# A nanobody against the toxin MazF

The surface covered by this nanobody had two neighbouring parts: a helical face bearing both acidic and hydrophobic side chains, and a loop containing isoleucine, proline and threonine. Both belonged to the toxin MazF, from a bacterium of the Terrabacteria group.

Target sequence: MSRAVLDQGDIVWINFDPQKGHEQKGRRPAVVLSNADANRLLNTRAILCPISNTDKGIPTQPKLDGRTKTQGVVLCDQVRTVDIVARKAEFIEVMPRDILLEVSDIVYSFIEPL

Starting nanobody: QVQLQESGGGLVQAGGSLRLSCATSTHRRRPLMTAWFRQAPGKEREFVAVLTRTGSYTDYANSVKNRFTISRDNAKNTVYLQMNSLKPEDTAVYYCAATFRVLFIFPEELFDNWGQGTQVTVSS

Residues are numbered sequentially along each chain, not by an antibody scheme. All structures and binding effects described here were computed, and none was measured at the bench.

At the start, the nanobody's CDR1 loop lay against the helical face, CDR2 reached both the helix at MazF Glu102 and the loop around MazF Pro59, and CDR3 covered that loop and MazF Ile106. Each trial mutated the best design so far, called the reference, and was compared with it.

## Trial 1: Arg53Leu + Phe104Thr

Arg53Leu + Phe104Thr gave a predicted loss. In CDR2, leucine kept the backbone hydrogen bond and packing with MazF Glu102 but could not replace arginine's salt bridge to MazF Asp105. In CDR3, phenylalanine had covered the target's Ile58, Pro59 and Thr60, whereas the smaller threonine reached only Pro59. Either change could have been responsible, and the starting design remained the reference.

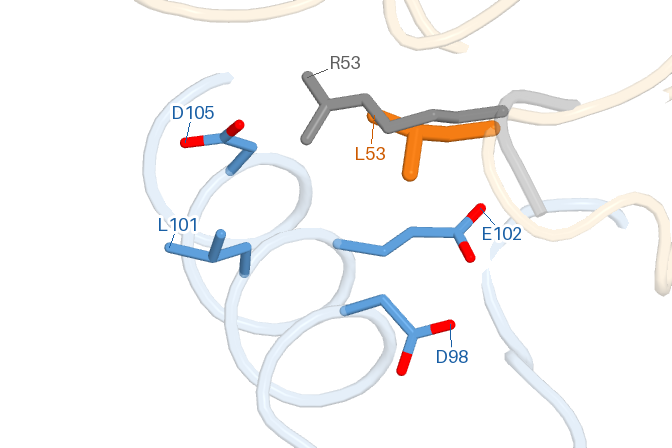
Arg53Leu near MazF Glu102 and Asp105, with the old side chain gray, the new one orange and target residues blue. In every panel, a dashed line is a polar contact in that particular model; some don't hold up in repeat predictions, and the text doesn't count them.

## Trial 2: Thr52Asn + Tyr57Leu

Predicted affinity was far lower with Thr52Asn + Tyr57Leu. In the reference, CDR2 Thr52 rested on MazF Pro59, and Tyr57 lay along the target's Gly57, Ile58 and Pro59. The variant could not be placed reliably on the target. Losing the flat ring or introducing a polar amide might each have disturbed this patch.

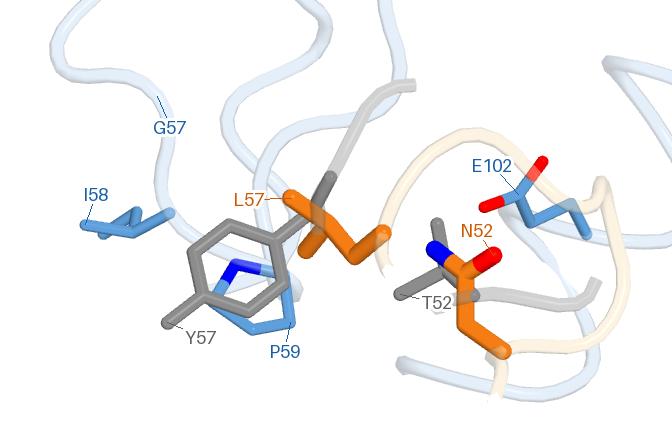
Thr52Asn + Tyr57Leu beside MazF Gly57, Ile58, Pro59 and Glu102.

## Trial 3: Leu32Phe + Phe100Leu

Leu32Phe + Phe100Leu was expected to hurt badly. Leu32 in CDR1 had fitted against MazF Asp105 and Ile106, while Phe100 in CDR3 only grazed MazF Ser109. No dependable binding arrangement emerged for the variant. Crowding by the new ring was plausible, but could not be separated from the effect of shrinking residue 100.

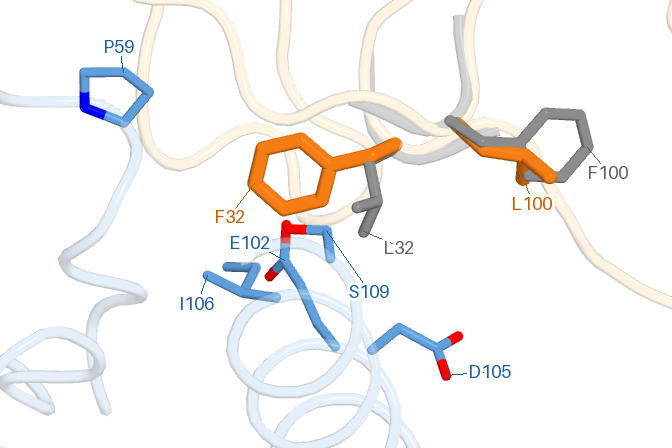
Leu32Phe + Phe100Leu, overlaid on the reference pose, near MazF Asp105, Ile106 and Ser109.

## Trial 4: Arg29Ile + Tyr57Ile

A large predicted loss followed Arg29Ile + Tyr57Ile. Arg29 in CDR1 had lain against MazF Tyr108 and formed a salt bridge with MazF Glu112. Isoleucine offered neither that charge nor, at binder position 57, a flat face for the target loop. The position of the variant was uncertain, and neither mutation could be singled out.

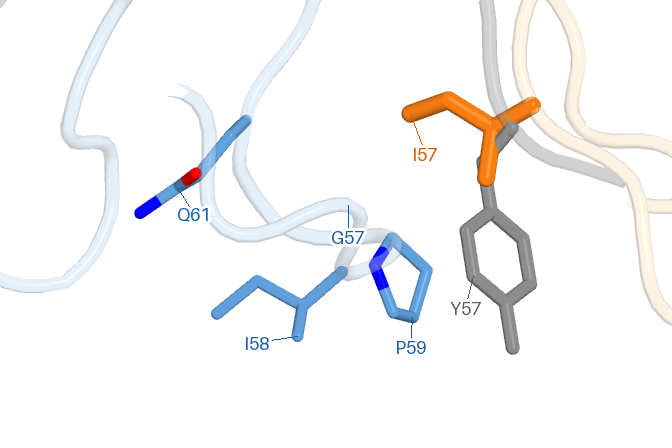
Tyr57Ile, overlaid on the reference pose, beside MazF Gly57, Ile58 and Pro59.

## Trial 5: Arg53Gln

Arg53Gln produced a predicted gain and became the reference. Glutamine kept the existing contacts with MazF Glu102, added a hydrogen bond to that residue's backbone, and replaced the salt bridge to MazF Asp105 with a hydrogen bond. Its amide, able to both donate and accept hydrogen bonds, apparently suited this part of the helix.

Nearby contacts also shifted. The binder's Arg30 now packed against MazF Leu101 and took over the salt bridge to Asp105, and its Thr52 gained a hydrogen bond to Glu102, although its Phe104 lost touch with MazF Thr60. The benefit may therefore have come partly from making room for another arginine.

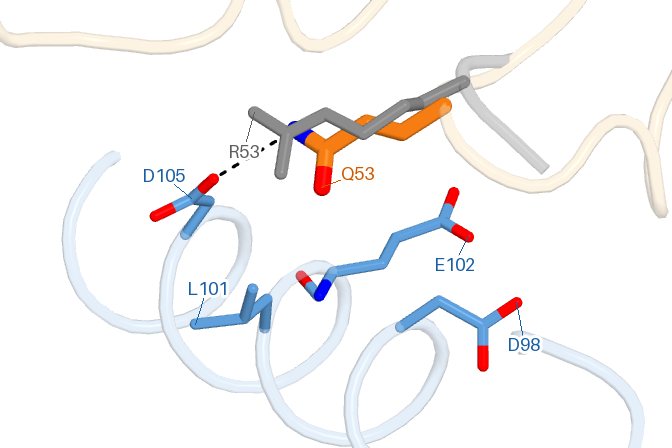
Arg53Gln among MazF Asp98, Leu101, Glu102 and Asp105.

## Trial 6: Ser56Pro

Ser56Pro was predicted to be highly damaging. This CDR2 serine had touched MazF Lys63 and hydrogen-bonded to its backbone, whereas proline made no lasting contact. The binder also lost the Arg30 salt bridge and the Thr52 hydrogen bond. Proline has no hydrogen-bond donor and restricts the backbone, so it probably both removed an anchor and distorted the loop.

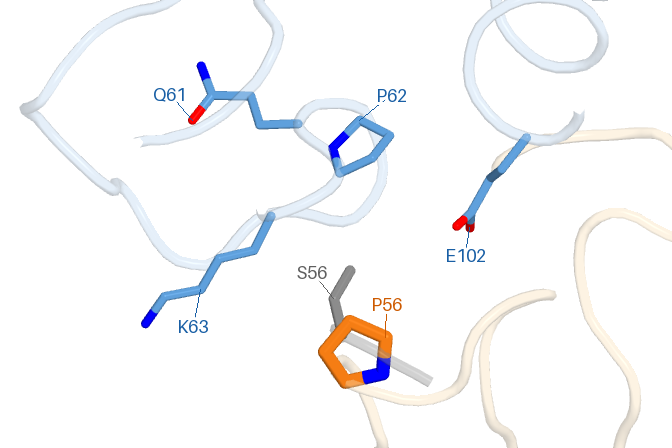
Ser56Pro near MazF Gln61, Pro62 and Lys63.

## Trial 7: Phe104Leu

Phe104Leu was predicted to be tolerated, without displacing the reference. Leucine retained contact with MazF Pro59 but not Ile58. Elsewhere, the binder's Thr52 lost its hydrogen bond and its Val102 slipped away from MazF Thr60. These contacts seemed individually to matter little, and a nonaromatic hydrophobic side chain appeared sufficient here.

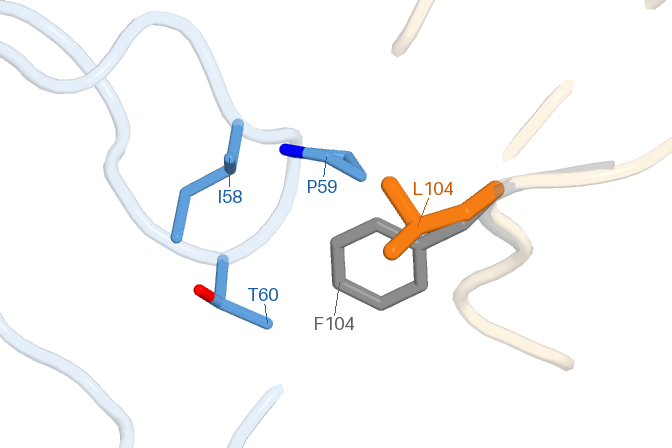
Phe104Leu beside MazF Ile58, Pro59 and Thr60.

## Trial 8: Tyr57Phe

With Tyr57Phe, predicted affinity was essentially unchanged, and tyrosine was retained. Phenylalanine covered the target's Gly57, Ile58 and Pro59 just as tyrosine had. Because the two differ only by a hydroxyl group, the ring was probably the useful part.

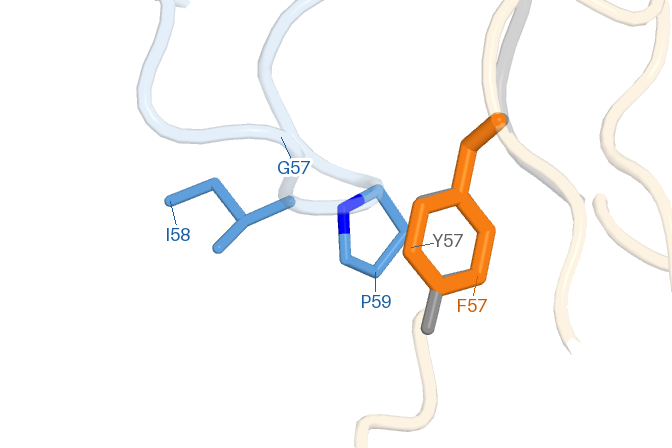
Tyr57Phe against MazF Gly57, Ile58 and Pro59.

## Trial 9: Val102Arg

Val102Arg brought a severe predicted loss. This CDR3 valine had nestled among MazF Pro59, Thr60 and Ile106, where the target's loop met its helix. With arginine, the model settled on no convincing complex. A long, charged side chain was probably hard to accommodate in this largely nonpolar space.

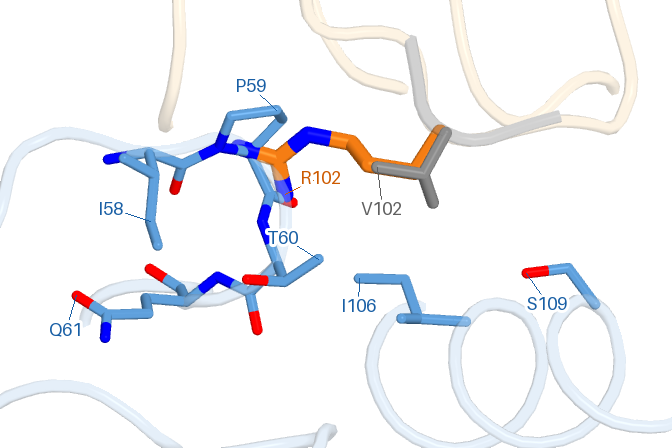
Val102Arg, overlaid on the reference pose, near MazF Pro59, Thr60 and Ile106.

## Trial 10: Leu32Tyr

Leu32Tyr was expected to hurt greatly. Leucine had packed against MazF Asp105 and Ile106, but the tyrosine variant had no trustworthy placement. Here the effect belonged to binder position 32 alone. Together with the earlier pair containing phenylalanine, it suggested too little room for an aromatic ring.

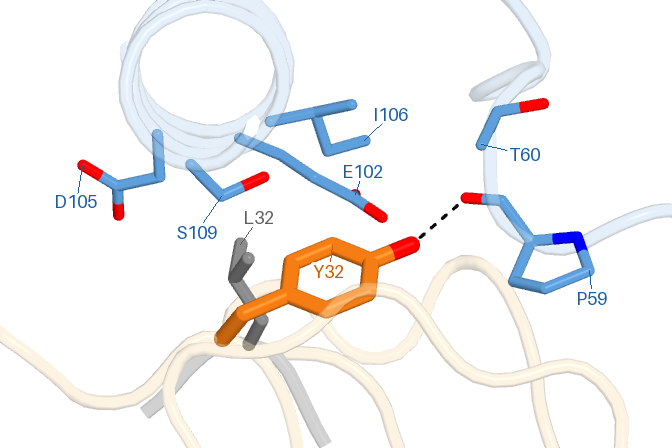
Leu32Tyr near MazF Glu102, Asp105 and Ile106.

## Trial 11: Arg29Phe

Predicted affinity fell sharply with Arg29Phe, and the binding arrangement became uncertain. A phenyl ring might in principle have packed against MazF Tyr108, but it could not pair with MazF Glu112. Arginine had done both, which suggested that its combination of reach and positive charge mattered.

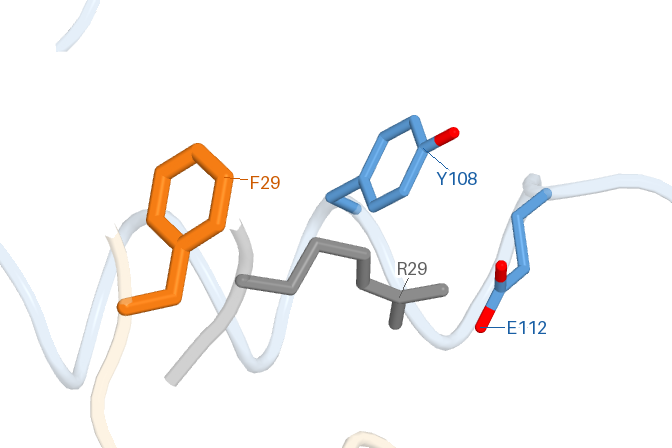
Arg29Phe, overlaid on the reference pose, beside MazF Tyr108 and Glu112.

## Trial 12: Thr54Ser

Thr54Ser caused a large predicted loss. In CDR2, serine preserved threonine's backbone and side-chain hydrogen bonds to MazF Glu102, but lost its packing against the target's Asp98, Ile99 and Glu102. Only a methyl group had been removed. That group probably filled a small hollow on the helix and may also have held the hydroxyl in place.

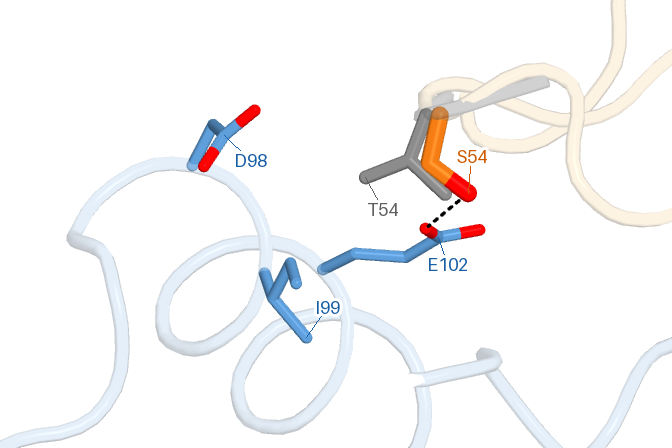
Thr54Ser beside MazF Asp98, Ile99 and Glu102.

## Trial 13: Arg29Tyr + Arg30Phe

Arg29Tyr + Arg30Phe was predicted to be very damaging. These CDR1 arginines had formed salt bridges to MazF Glu112 and Asp105, respectively, while lying against MazF Tyr108 and Leu101. The aromatic variant found no reliable position. Removing positive charge opposite an acidic surface was a likely cause, although the contribution of Arg30 was not isolated.

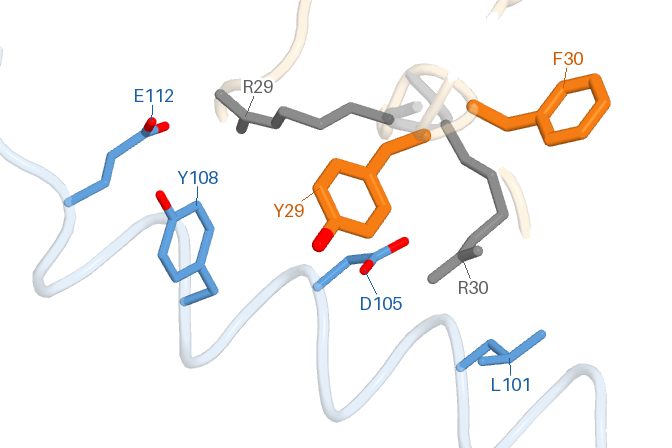
Arg29Tyr + Arg30Phe, overlaid on the reference pose, near MazF Leu101, Asp105, Tyr108 and Glu112.

## Trial 14: Thr52Ser + Arg101Lys

Thr52Ser + Arg101Lys was predicted to be advantageous, and both mutations joined Arg53Gln in the new reference. Threonine had packed on MazF Pro59 and hydrogen-bonded to MazF Glu102, whereas serine merely brushed Glu102. Neither arginine nor lysine at CDR3 position 101 held a steady contact with the target. The binder's Phe104 regained contact with MazF Thr60, but the contacts did not clearly explain the gain, and neither mutation could take sole credit.

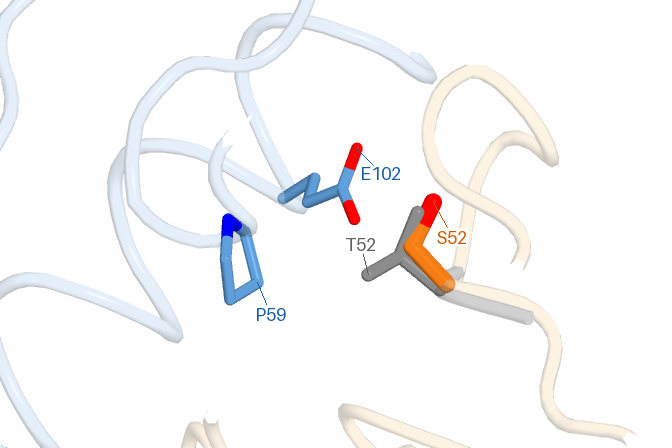
Thr52Ser near MazF Pro59 and Glu102.

## Trial 15: Gln53His

Gln53His led to far lower predicted affinity. Glutamine had hydrogen-bonded to MazF Glu102 and Asp105, while the histidine variant could not be positioned with confidence. Histidine is also polar, but its rigid ring probably could not follow the helix surface as the flexible chains of glutamine and arginine had.

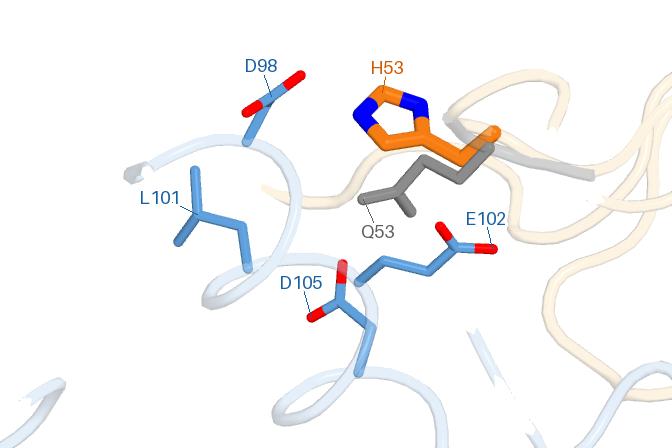
Gln53His among MazF Asp98, Leu101, Glu102 and Asp105.

## Trial 16: Tyr57Phe

Tyr57Phe, now made in the reference carrying Ser52 and Lys101, was again predicted to be neutral. Packing on the target's Gly57, Ile58 and Pro59 was preserved, so the hydroxyl appeared dispensable in this background too. The reference kept its tyrosine.

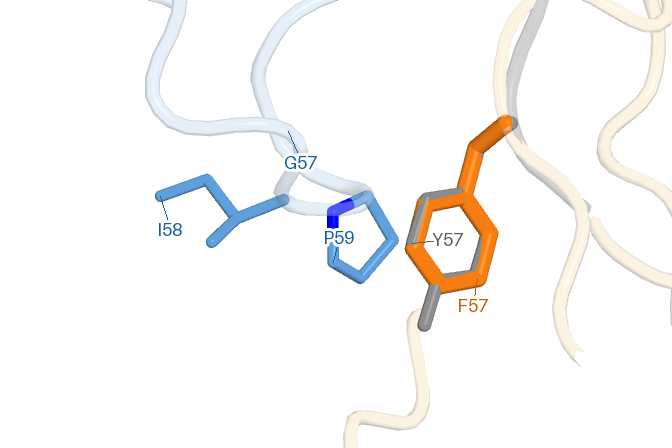
Tyr57Phe alongside MazF Gly57, Ile58 and Pro59.

## Trial 17: Tyr57Pro + Leu103Phe

A heavy predicted loss accompanied Tyr57Pro + Leu103Phe, which yielded no well-defined complex. Proline removed the aromatic ring lying along the target loop and may have bent CDR2. Phenylalanine enlarged a CDR3 residue that had only skimmed MazF Pro59. The two effects could not be separated.

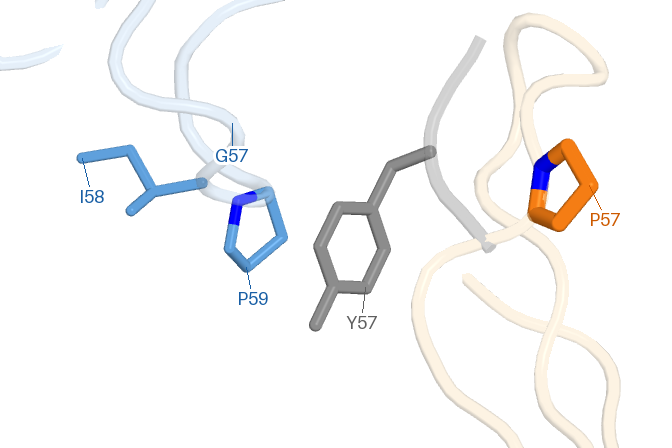
Tyr57Pro, overlaid on the reference pose, beside MazF Gly57, Ile58 and Pro59.

## The resulting design

The best design carried Thr52Ser + Arg53Gln + Arg101Lys. Its predicted binding was far better than that of the starting nanobody, and its interface was modelled with moderate confidence.

Final nanobody: QVQLQESGGGLVQAGGSLRLSCATSTHRRRPLMTAWFRQAPGKEREFVAVLSQTGSYTDYANSVKNRFTISRDNAKNTVYLQMNSLKPEDTAVYYCAATFKVLFIFPEELFDNWGQGTQVTVSS

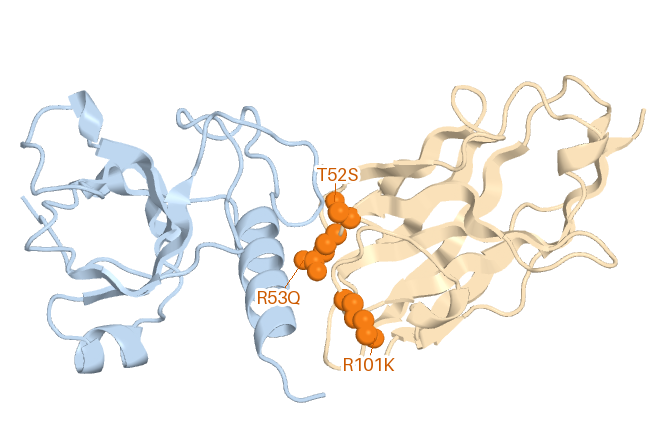
The final complex, with MazF pale blue, the nanobody pale orange and the side chains that differ from the start shown as orange spheres.

## What MazF wants from a binder

Along the helical face, the predictions favored positive charge combined with close packing. Binder Arg29 paired with MazF Glu112 and Arg30 with MazF Asp105, while Leu32 fitted against Asp105 and Ile106. Around MazF Glu102, they favored glutamine at binder position 53 for its flexible, hydrogen-bonding side chain, and threonine at 54 for both its hydroxyl and its methyl group.

On the target loop, the predictions favored serine at binder position 56 to meet the backbone of MazF Lys63, and a small hydrophobic residue, valine, at 102. Tyrosine and phenylalanine served equally at binder position 57, whereas every nonaromatic replacement there, always made alongside another mutation, came with a large predicted loss. Position 104 accepted phenylalanine or leucine. Ser52 and Lys101 were supported only as a pair.

The binder changes to avoid, on these predictions, were an aromatic ring at 29 or 32, histidine at 53, serine at 54, proline at 56 and arginine at 102.